Minibinder design against a DUF952 domain-containing protein

The binder covers a surface made of a short helical stretch, a strand and several loops on a DUF952 domain-containing protein from the Microgenomates group. The patch mixes acidic side chains with tyrosines, prolines and leucines, and the 65-residue binder lays two helices across it. All structures here are computed, and the effect of each edit is inferred from a prediction of the interface rather than measured.

Target sequence: MKVFHLVRKDDWEKRKDLEYYAPPSLEREGFIHCSTVGQVLATASRRFSGVTDLLILIVNSDKVPTEIVYEDLRGTGEKHPHIYGPLSREAIEKVIAFLCDKDGEFTSLPIELDKYD

Starting binder: MRLSIEELEEIKRILIAAQFEVNLELMERGYDNPRVRRELKALSRGFIEARQRIRELIREEAARQ

In silico complex, binder last:
Amino acid sequence: MKVFHLVRKDDWEKRKDLEYYAPPSLEREGFIHCSTVGQVLATASRRFSGVTDLLILIVNSDKVPTEIVYEDLRGTGEKHPHIYGPLSREAIEKVIAFLCDKDGEFTSLPIELDKYD
Amino acid sequence: MRLSIEELEEIKRILIAAQFEVNLELMERGYDNPRVRRELKALSRGFIEARQRIRELIREEAARQ
Repeated sequence: MKVFHLVRKDDWEKRKDLEYYAPPSLEREGFIHCSTVGQVLATASRRFSGVTDLLILIVNSDKVPTEIVYEDLRGTGEKHPHIYGPLSREAIEKVIAFLCDKDGEFTSLPIELDKYD
Repeated sequence: MRLSIEELEEIKRILIAAQFEVNLELMERGYDNPRVRRELKALSRGFIEARQRIRELIREEAARQ
């Protein structure tokens, strides 16, 4: 099963050569924010509107030894996957660019994600 | 006796830090030791449950004002 993590290129570049990927949310909130494939567009539009250097990390949940919990911490009625621990390099299957349109909106997924439905 | 929101937040920060250490041990030693992996995952799950309870208490206390 795959889950998807959105991160700005600069934030990824600072961390890509470390043994484990640990974004600031892991220390601050205790987990890494992720999405299902169906949640990626809405999450990008909500949290990253106008960001031109957004990346999607494709995470192989089978290679995550810590807990992945689907939670609705904002009370929206929708649960999102949260990874309660850092990610090894081997858990990060691929890093792809996620471009917005000229208005800063995310309207379609990169074609590479079509196979994850 | 009721804990303040500040005290509940501090407990939450402590639980996050403790769980981070458990997760590091799981990543470093859990691959080749199924018993250690199982025990550390159970401990990590316990921290998640405790943190969920702390969030509920914070919400309840905030609603009292």

The starting design is the current lead until a trial improves on it. Edited residues always belong to the binder.

Trial 1 puts valine in place of Phe20, which rests against target Leu26 from the first helix. The design ranks about the same and is not kept. Valine meets target Glu27 instead, and nearby contacts rearrange, perhaps offsetting the loss of the ring.

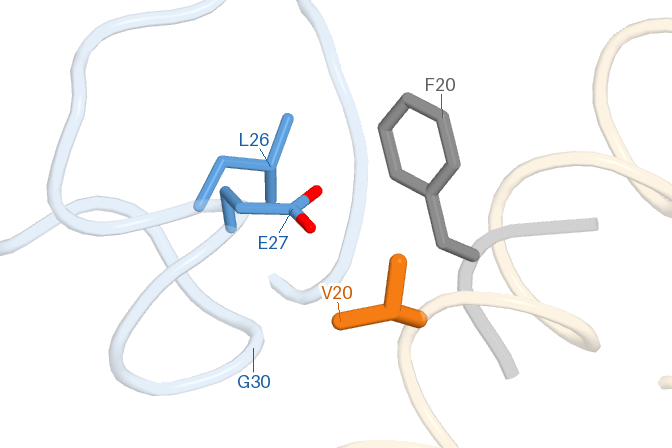
Valine in place of Phe20 near target Leu26, Glu27 and Gly30, with the old side chain gray, the new one orange and target residues blue. Only one of the repeated predictions is pictured each time, with dashes for its possible hydrogen bonds; a bond that most other predictions lack is treated as absent in the text.

Trial 2 tries tyrosine in place of Arg37, a second-helix residue that only grazes target Pro65. The prediction comes out level, so the lead stands. Tyrosine is just as peripheral, and a new salt bridge from binder Lys41 to target Glu67 brings no evident gain.

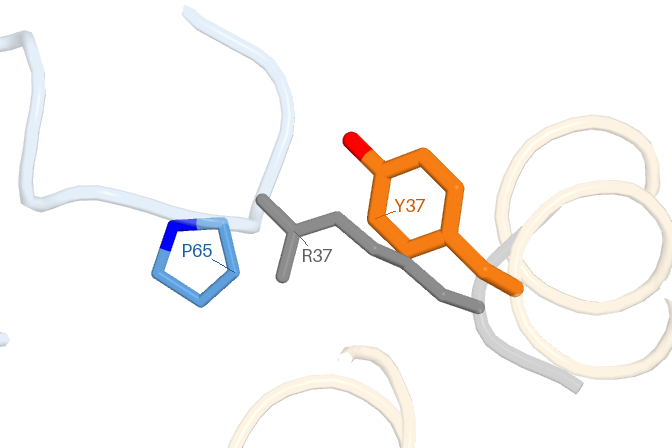
Tyrosine in place of Arg37, beside target Pro65.

Trial 3 combines arginine in place of Gln19, isoleucine in place of Phe20 and glutamine in place of Arg37. The old residues brush target Tyr84, lean on Leu26 and graze Pro65, respectively. The design ranks far worse and is dropped. It cannot be placed reliably on the target, so no contacts explain the loss.

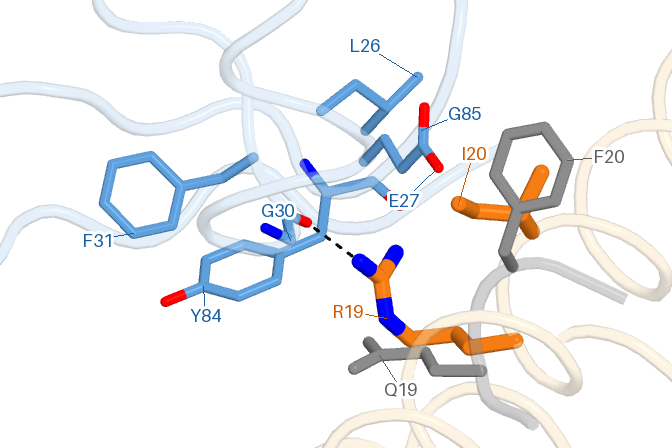
Arginine in place of Gln19 and isoleucine in place of Phe20, near target Leu26, Glu27 and Tyr84.

Trial 4 puts alanine in place of Glu28, which just reaches target Tyr20. Predicted binding is essentially unchanged, and the edit is left out. Alanine makes no lasting contact, suggesting that the glutamate contributes little.

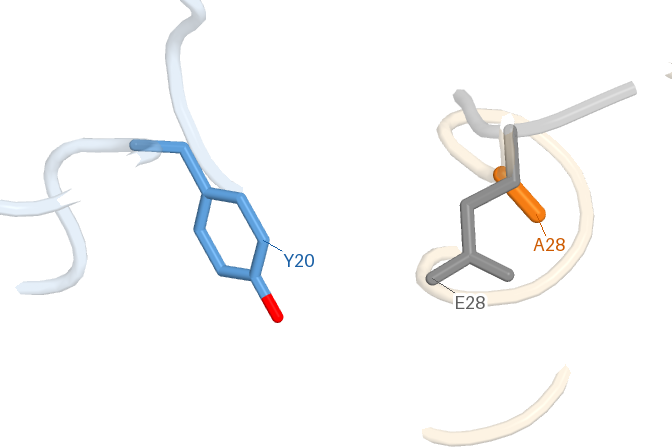
Alanine in place of Glu28, near target Tyr20.

Trial 5 uses methionine in place of Asn23 and arginine in place of Leu24. Asn23 hydrogen-bonds to the backbone of target Tyr84 and touches Thr66 and Gly85, while Leu24 skims Pro86. The pair comes out behind in the prediction and is discarded. Its placement is uncertain; methionine's side chain could not make the same hydrogen bond, but either edit may be responsible.

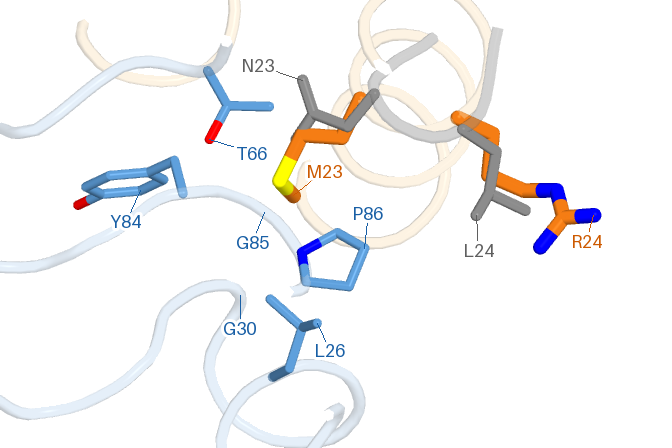
Methionine in place of Asn23 and arginine in place of Leu24, near target Thr66, Tyr84 and Pro86.

Trial 6 puts tyrosine in place of Arg55, which lies against target Leu73 from the second helix. This design is predicted to bind more tightly and becomes the current lead. Tyrosine keeps the same partner, and its flat ring probably covers leucine better than a flexible, charged chain does. Other contacts shift too, with binder Gln19 gaining target Tyr84 and binder Ile48 gaining Val69.

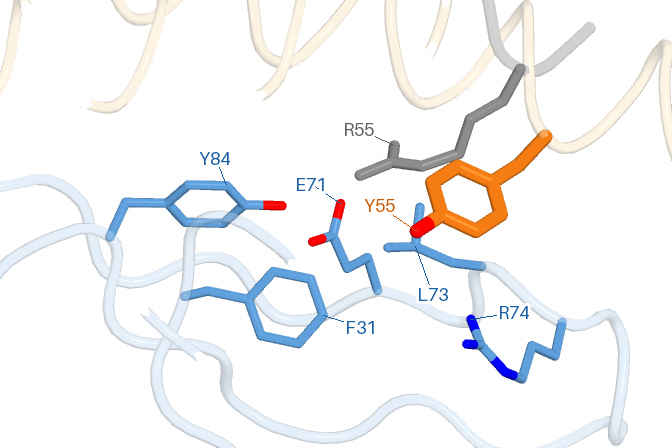
Tyrosine in place of Arg55, near target Glu71, Leu73 and Arg74.

Trial 7 brings leucine in place of Ile16, tryptophan in place of Tyr55 and lysine in place of Arg59. Ile16 touches target Glu29 and Tyr55 covers Leu73, while Arg59 hydrogen-bonds to the Leu73 backbone and lies along Arg74 and Gly75. The design ranks far worse and is set aside. No dependable binding arrangement emerges, leaving the cause open despite the chemical similarity of each replacement.

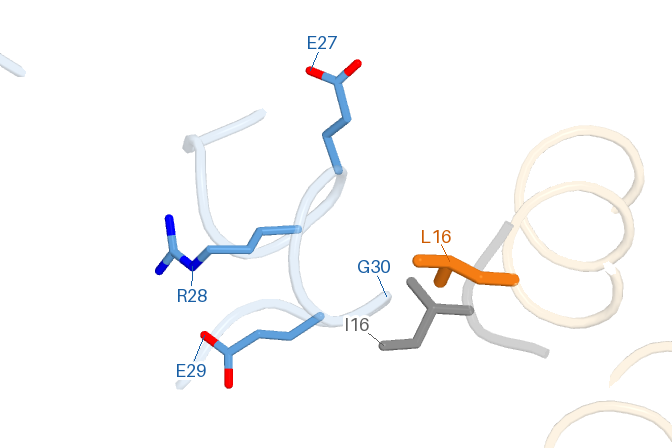
Leucine in place of Ile16, near target Glu27, Glu29 and Gly30.

Trial 8 tests leucine in place of Gln52, which hydrogen-bonds to target Glu71. Binding is predicted to be weaker, so glutamine stays. Leucine only brushes target Leu73 and has no donor to offer the carboxylate, which likely explains the loss.

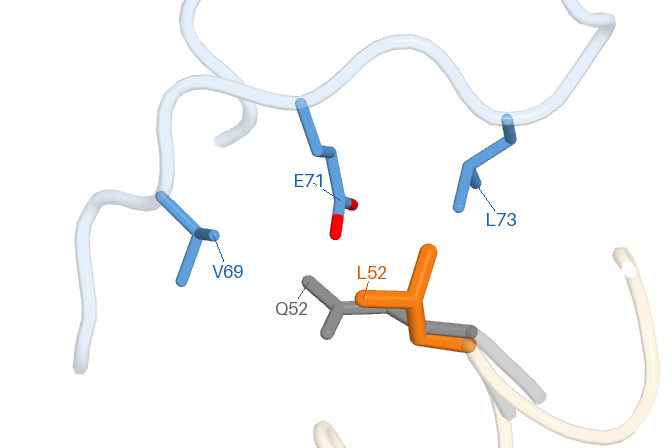
Leucine in place of Gln52, near target Val69, Glu71 and Leu73.

Trial 9 puts glutamate in place of both Phe20, now against target Leu26 and Glu27, and Gln52, the partner of Glu71. The design falls far behind in the prediction and is not kept. Its position on the target is unresolved. Repulsion from the target's glutamates is plausible at either site.

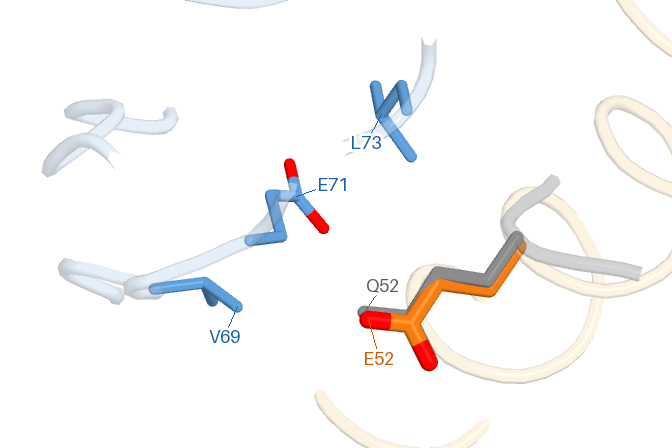
Glutamate in place of Gln52, near target Val69, Glu71 and Leu73.

Trial 10 pairs tyrosine in place of Phe20 with phenylalanine in place of Met27. Phe20 touches target Leu26 and Glu27, and Met27 sits among target Tyr20, Pro65, Thr66 and Pro86. The pair ranks far better, and both edits enter the current lead. The new tyrosine keeps its predecessor's partners, while Phe27 gives up Thr66 and extends to Leu87 and Ser88. A rigid ring may fill this proline-lined site better, though the gain cannot be assigned to one edit.

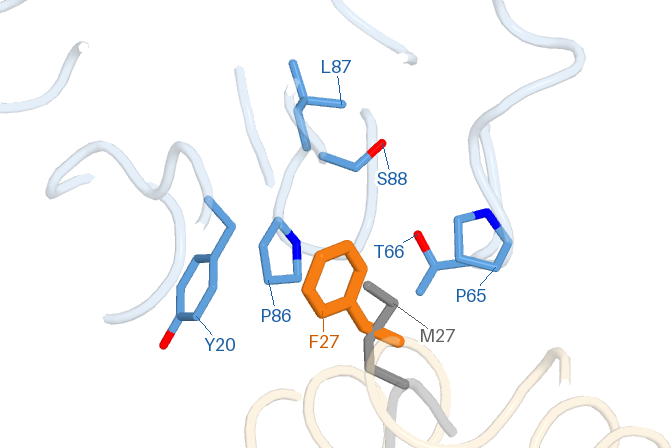
Phenylalanine in place of Met27, among target Tyr20, Pro65, Pro86, Leu87 and Ser88.

Trial 11 tries serine in place of Asn23, which touches target Tyr84 and hydrogen-bonds to its backbone. The two designs rank about equally, and asparagine remains. Serine preserves the hydrogen bond, suggesting that this matters more than the extra surface contact.

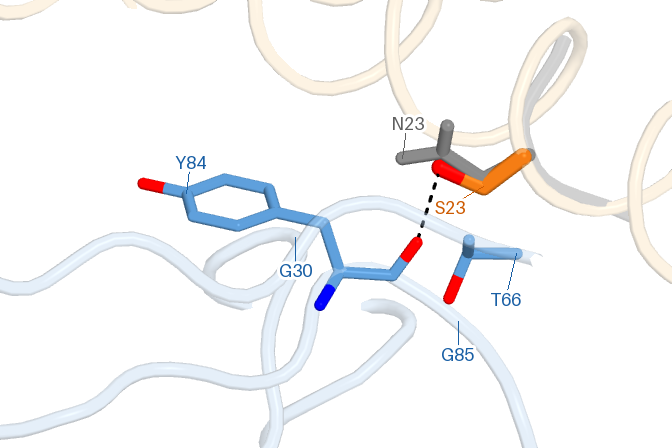
Serine in place of Asn23, near target Tyr84 and Gly85.

Trial 12 combines methionine in place of Asn23, lysine in place of Phe27 and arginine in place of Tyr55. These positions face target Tyr84, the site around Pro86, and Leu73, respectively. The design is predicted to bind far more weakly and is dropped. The prediction settles on no clear placement. Losing a hydrogen-bonding side chain and both rings is a plausible cause, and trial 6 already favors tyrosine over arginine at 55.

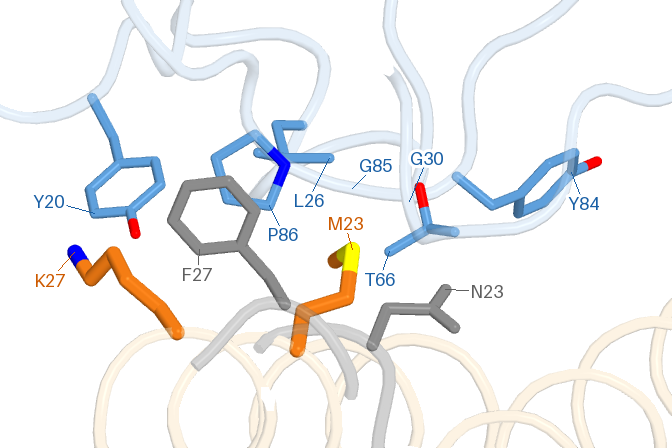
Lysine in place of Phe27 and methionine in place of Asn23, near target Tyr20, Tyr84 and Pro86.

Trial 13 uses phenylalanine in place of Leu26, tyrosine in place of Phe27 and threonine in place of Ile48. Binder Leu26 touches target Thr66, Phe27 occupies the Pro86 site, and Ile48 meets Glu67, Val69 and Tyr84. The result ranks far worse, and the lead stands. Phe26 adds target Pro65, but Tyr27 loses Pro65, Leu87 and Ser88. Thr48 hydrogen-bonds to Glu67 while giving up Tyr84. The lost packing probably outweighs the additions.

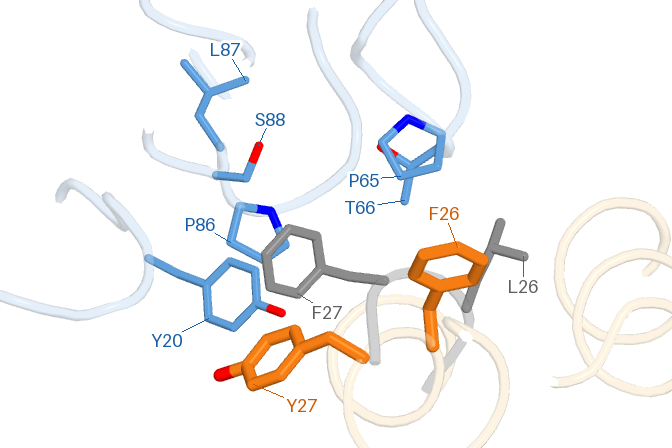
Tyrosine in place of Phe27 and phenylalanine in place of Leu26, near target Pro65, Thr66 and Pro86.

Trial 14 has leucine in place of Phe27, arginine in place of Tyr31 and methionine in place of Arg59. Phe27 and Tyr31 both touch target Pro65, and Arg59 holds the loop from Leu73 to Gly75. The design comes out far behind in the prediction and is discarded. Leu27 falls short of target Leu87 and Ser88, Arg31 finds no stable partner, and Met59 keeps only Arg74, without the backbone hydrogen bond. Any of these losses could contribute.

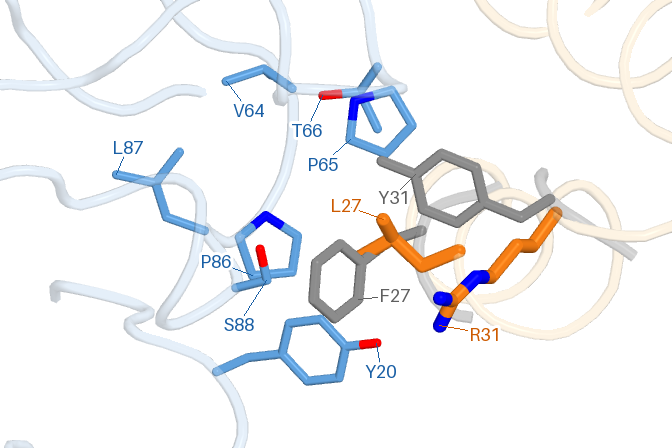
Leucine in place of Phe27 and arginine in place of Tyr31, near target Tyr20, Pro65 and Pro86.

Trial 15 brings methionine in place of Leu24, lysine in place of Arg51 and glutamate in place of Ala62. Leu24 touches target Pro86, Arg51 hydrogen-bonds to the Glu29 backbone and rests on Phe31 and Tyr84, and Ala62 has no regular contact. Predicted binding is tighter, and all three edits join the current lead. Met24 additionally reaches target Tyr20. Lys51 loses Phe31 but keeps the Glu29 bond and adds one to Tyr84, while Glu62 stays clear of the target. The new contacts may explain the gain, but no edit is tested alone.

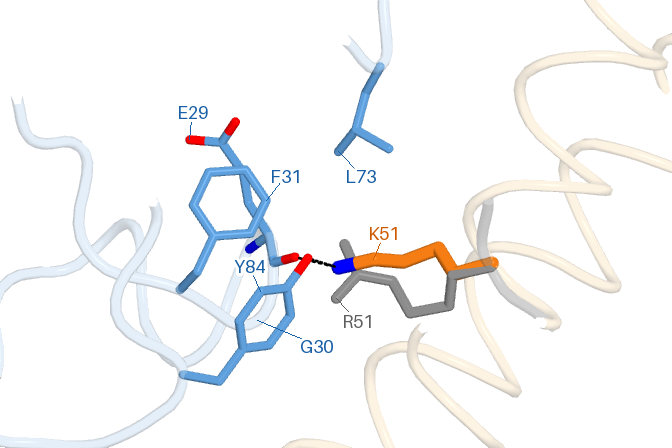
Lysine in place of Arg51, near target Glu29, Phe31 and Tyr84.

Trial 16 puts glycine in place of Arg37, which now has no consistent target contact. The ranking hardly moves, and arginine stays. Glycine makes no contact either, as expected for a position outside the interface.

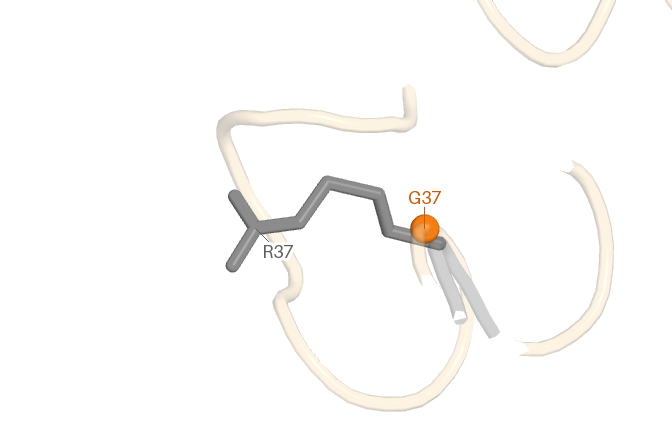
Glycine in place of Arg37, with no target residue close enough to draw.

Trial 17 combines valine in place of Ile16, asparagine in place of Phe27 and leucine in place of Gln52. The old residues contact target Glu29, the Pro86 site and Glu71, respectively. The design ranks worse and is not kept. Val16 still touches Glu29, but Asn27 retains only target Tyr20 and Pro86, and Leu52 again lacks the Glu71 hydrogen bond. Trial 8 suggests that this lost bond accounts for at least part of the decline.

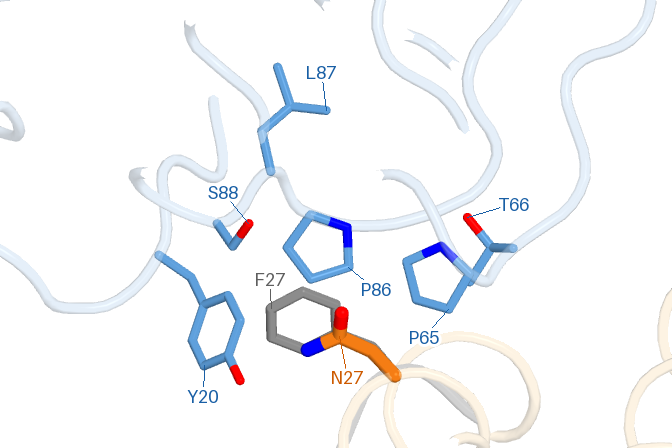
Asparagine in place of Phe27, near target Tyr20, Pro65 and Pro86.

Trial 18 puts methionine in place of Ile16, beside target Glu29, and leucine in place of Asn23, the partner of the Tyr84 backbone. The pair is predicted to bind far more weakly and is dropped. Met16 keeps Glu29, while Leu23 touches Tyr84 and Gly85 without a hydrogen bond. That missing bond is the likelier cause, since serine is tolerated here and both methionine designs fall behind, although none of the nonpolar replacements is tested alone.

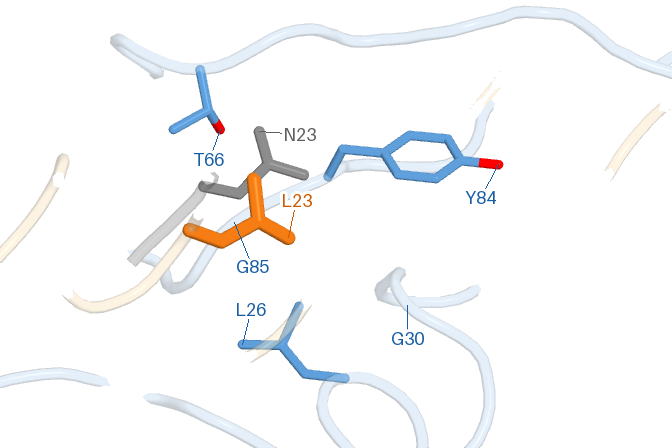
Leucine in place of Asn23, near target Thr66, Tyr84 and Gly85.

The best design is the one from trial 15, carrying Tyr20, Met24, Phe27, Lys51, Tyr55 and Glu62. It ranks far better than the start, and its interface is predicted with confidence.

Final binder: MRLSIEELEEIKRILIAAQYEVNMELFERGYDNPRVRRELKALSRGFIEAKQRIYELIREEEARQ

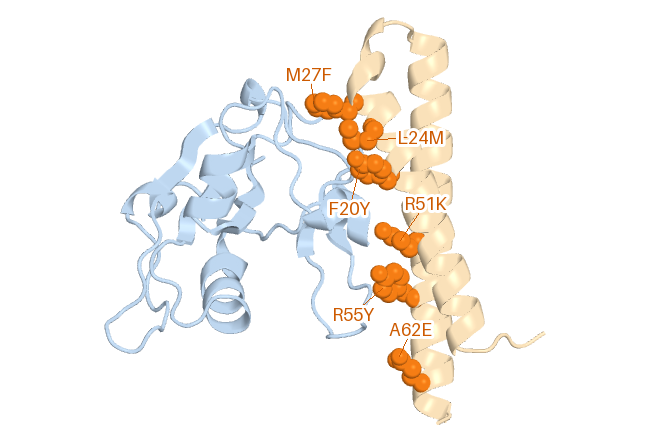
The final complex, with the target pale blue, the binder pale orange and side chains that differ from the start as orange spheres.

For this target, the predictions favor nonpolar packing supported by well-placed hydrogen bonds. On the binder's first helix, they favor phenylalanine at 27 between target Tyr20, Pro65 and Pro86, with methionine at 24 and tyrosine at 20, although each arrives alongside other edits. Position 23 appears to need a small polar side chain, asparagine or serine, for the target's Tyr84 backbone. On the second helix, the clearest preferences are tyrosine at 55 over target Leu73 and glutamine at 52 facing Glu71. The predicted interface also rests on binder Arg45 pairing with target Glu67, Ile48 against Val69 and Tyr84, Lys51 bridging Glu29 and Tyr84, and Arg59 holding the Leu73 backbone.

Binder positions 28 and 37 seem to matter little. The predictions argue against leucine at 52 and, from combined edits only, against nonpolar side chains at 23, smaller or more polar ones at 27, and new acidic residues facing the target's glutamates.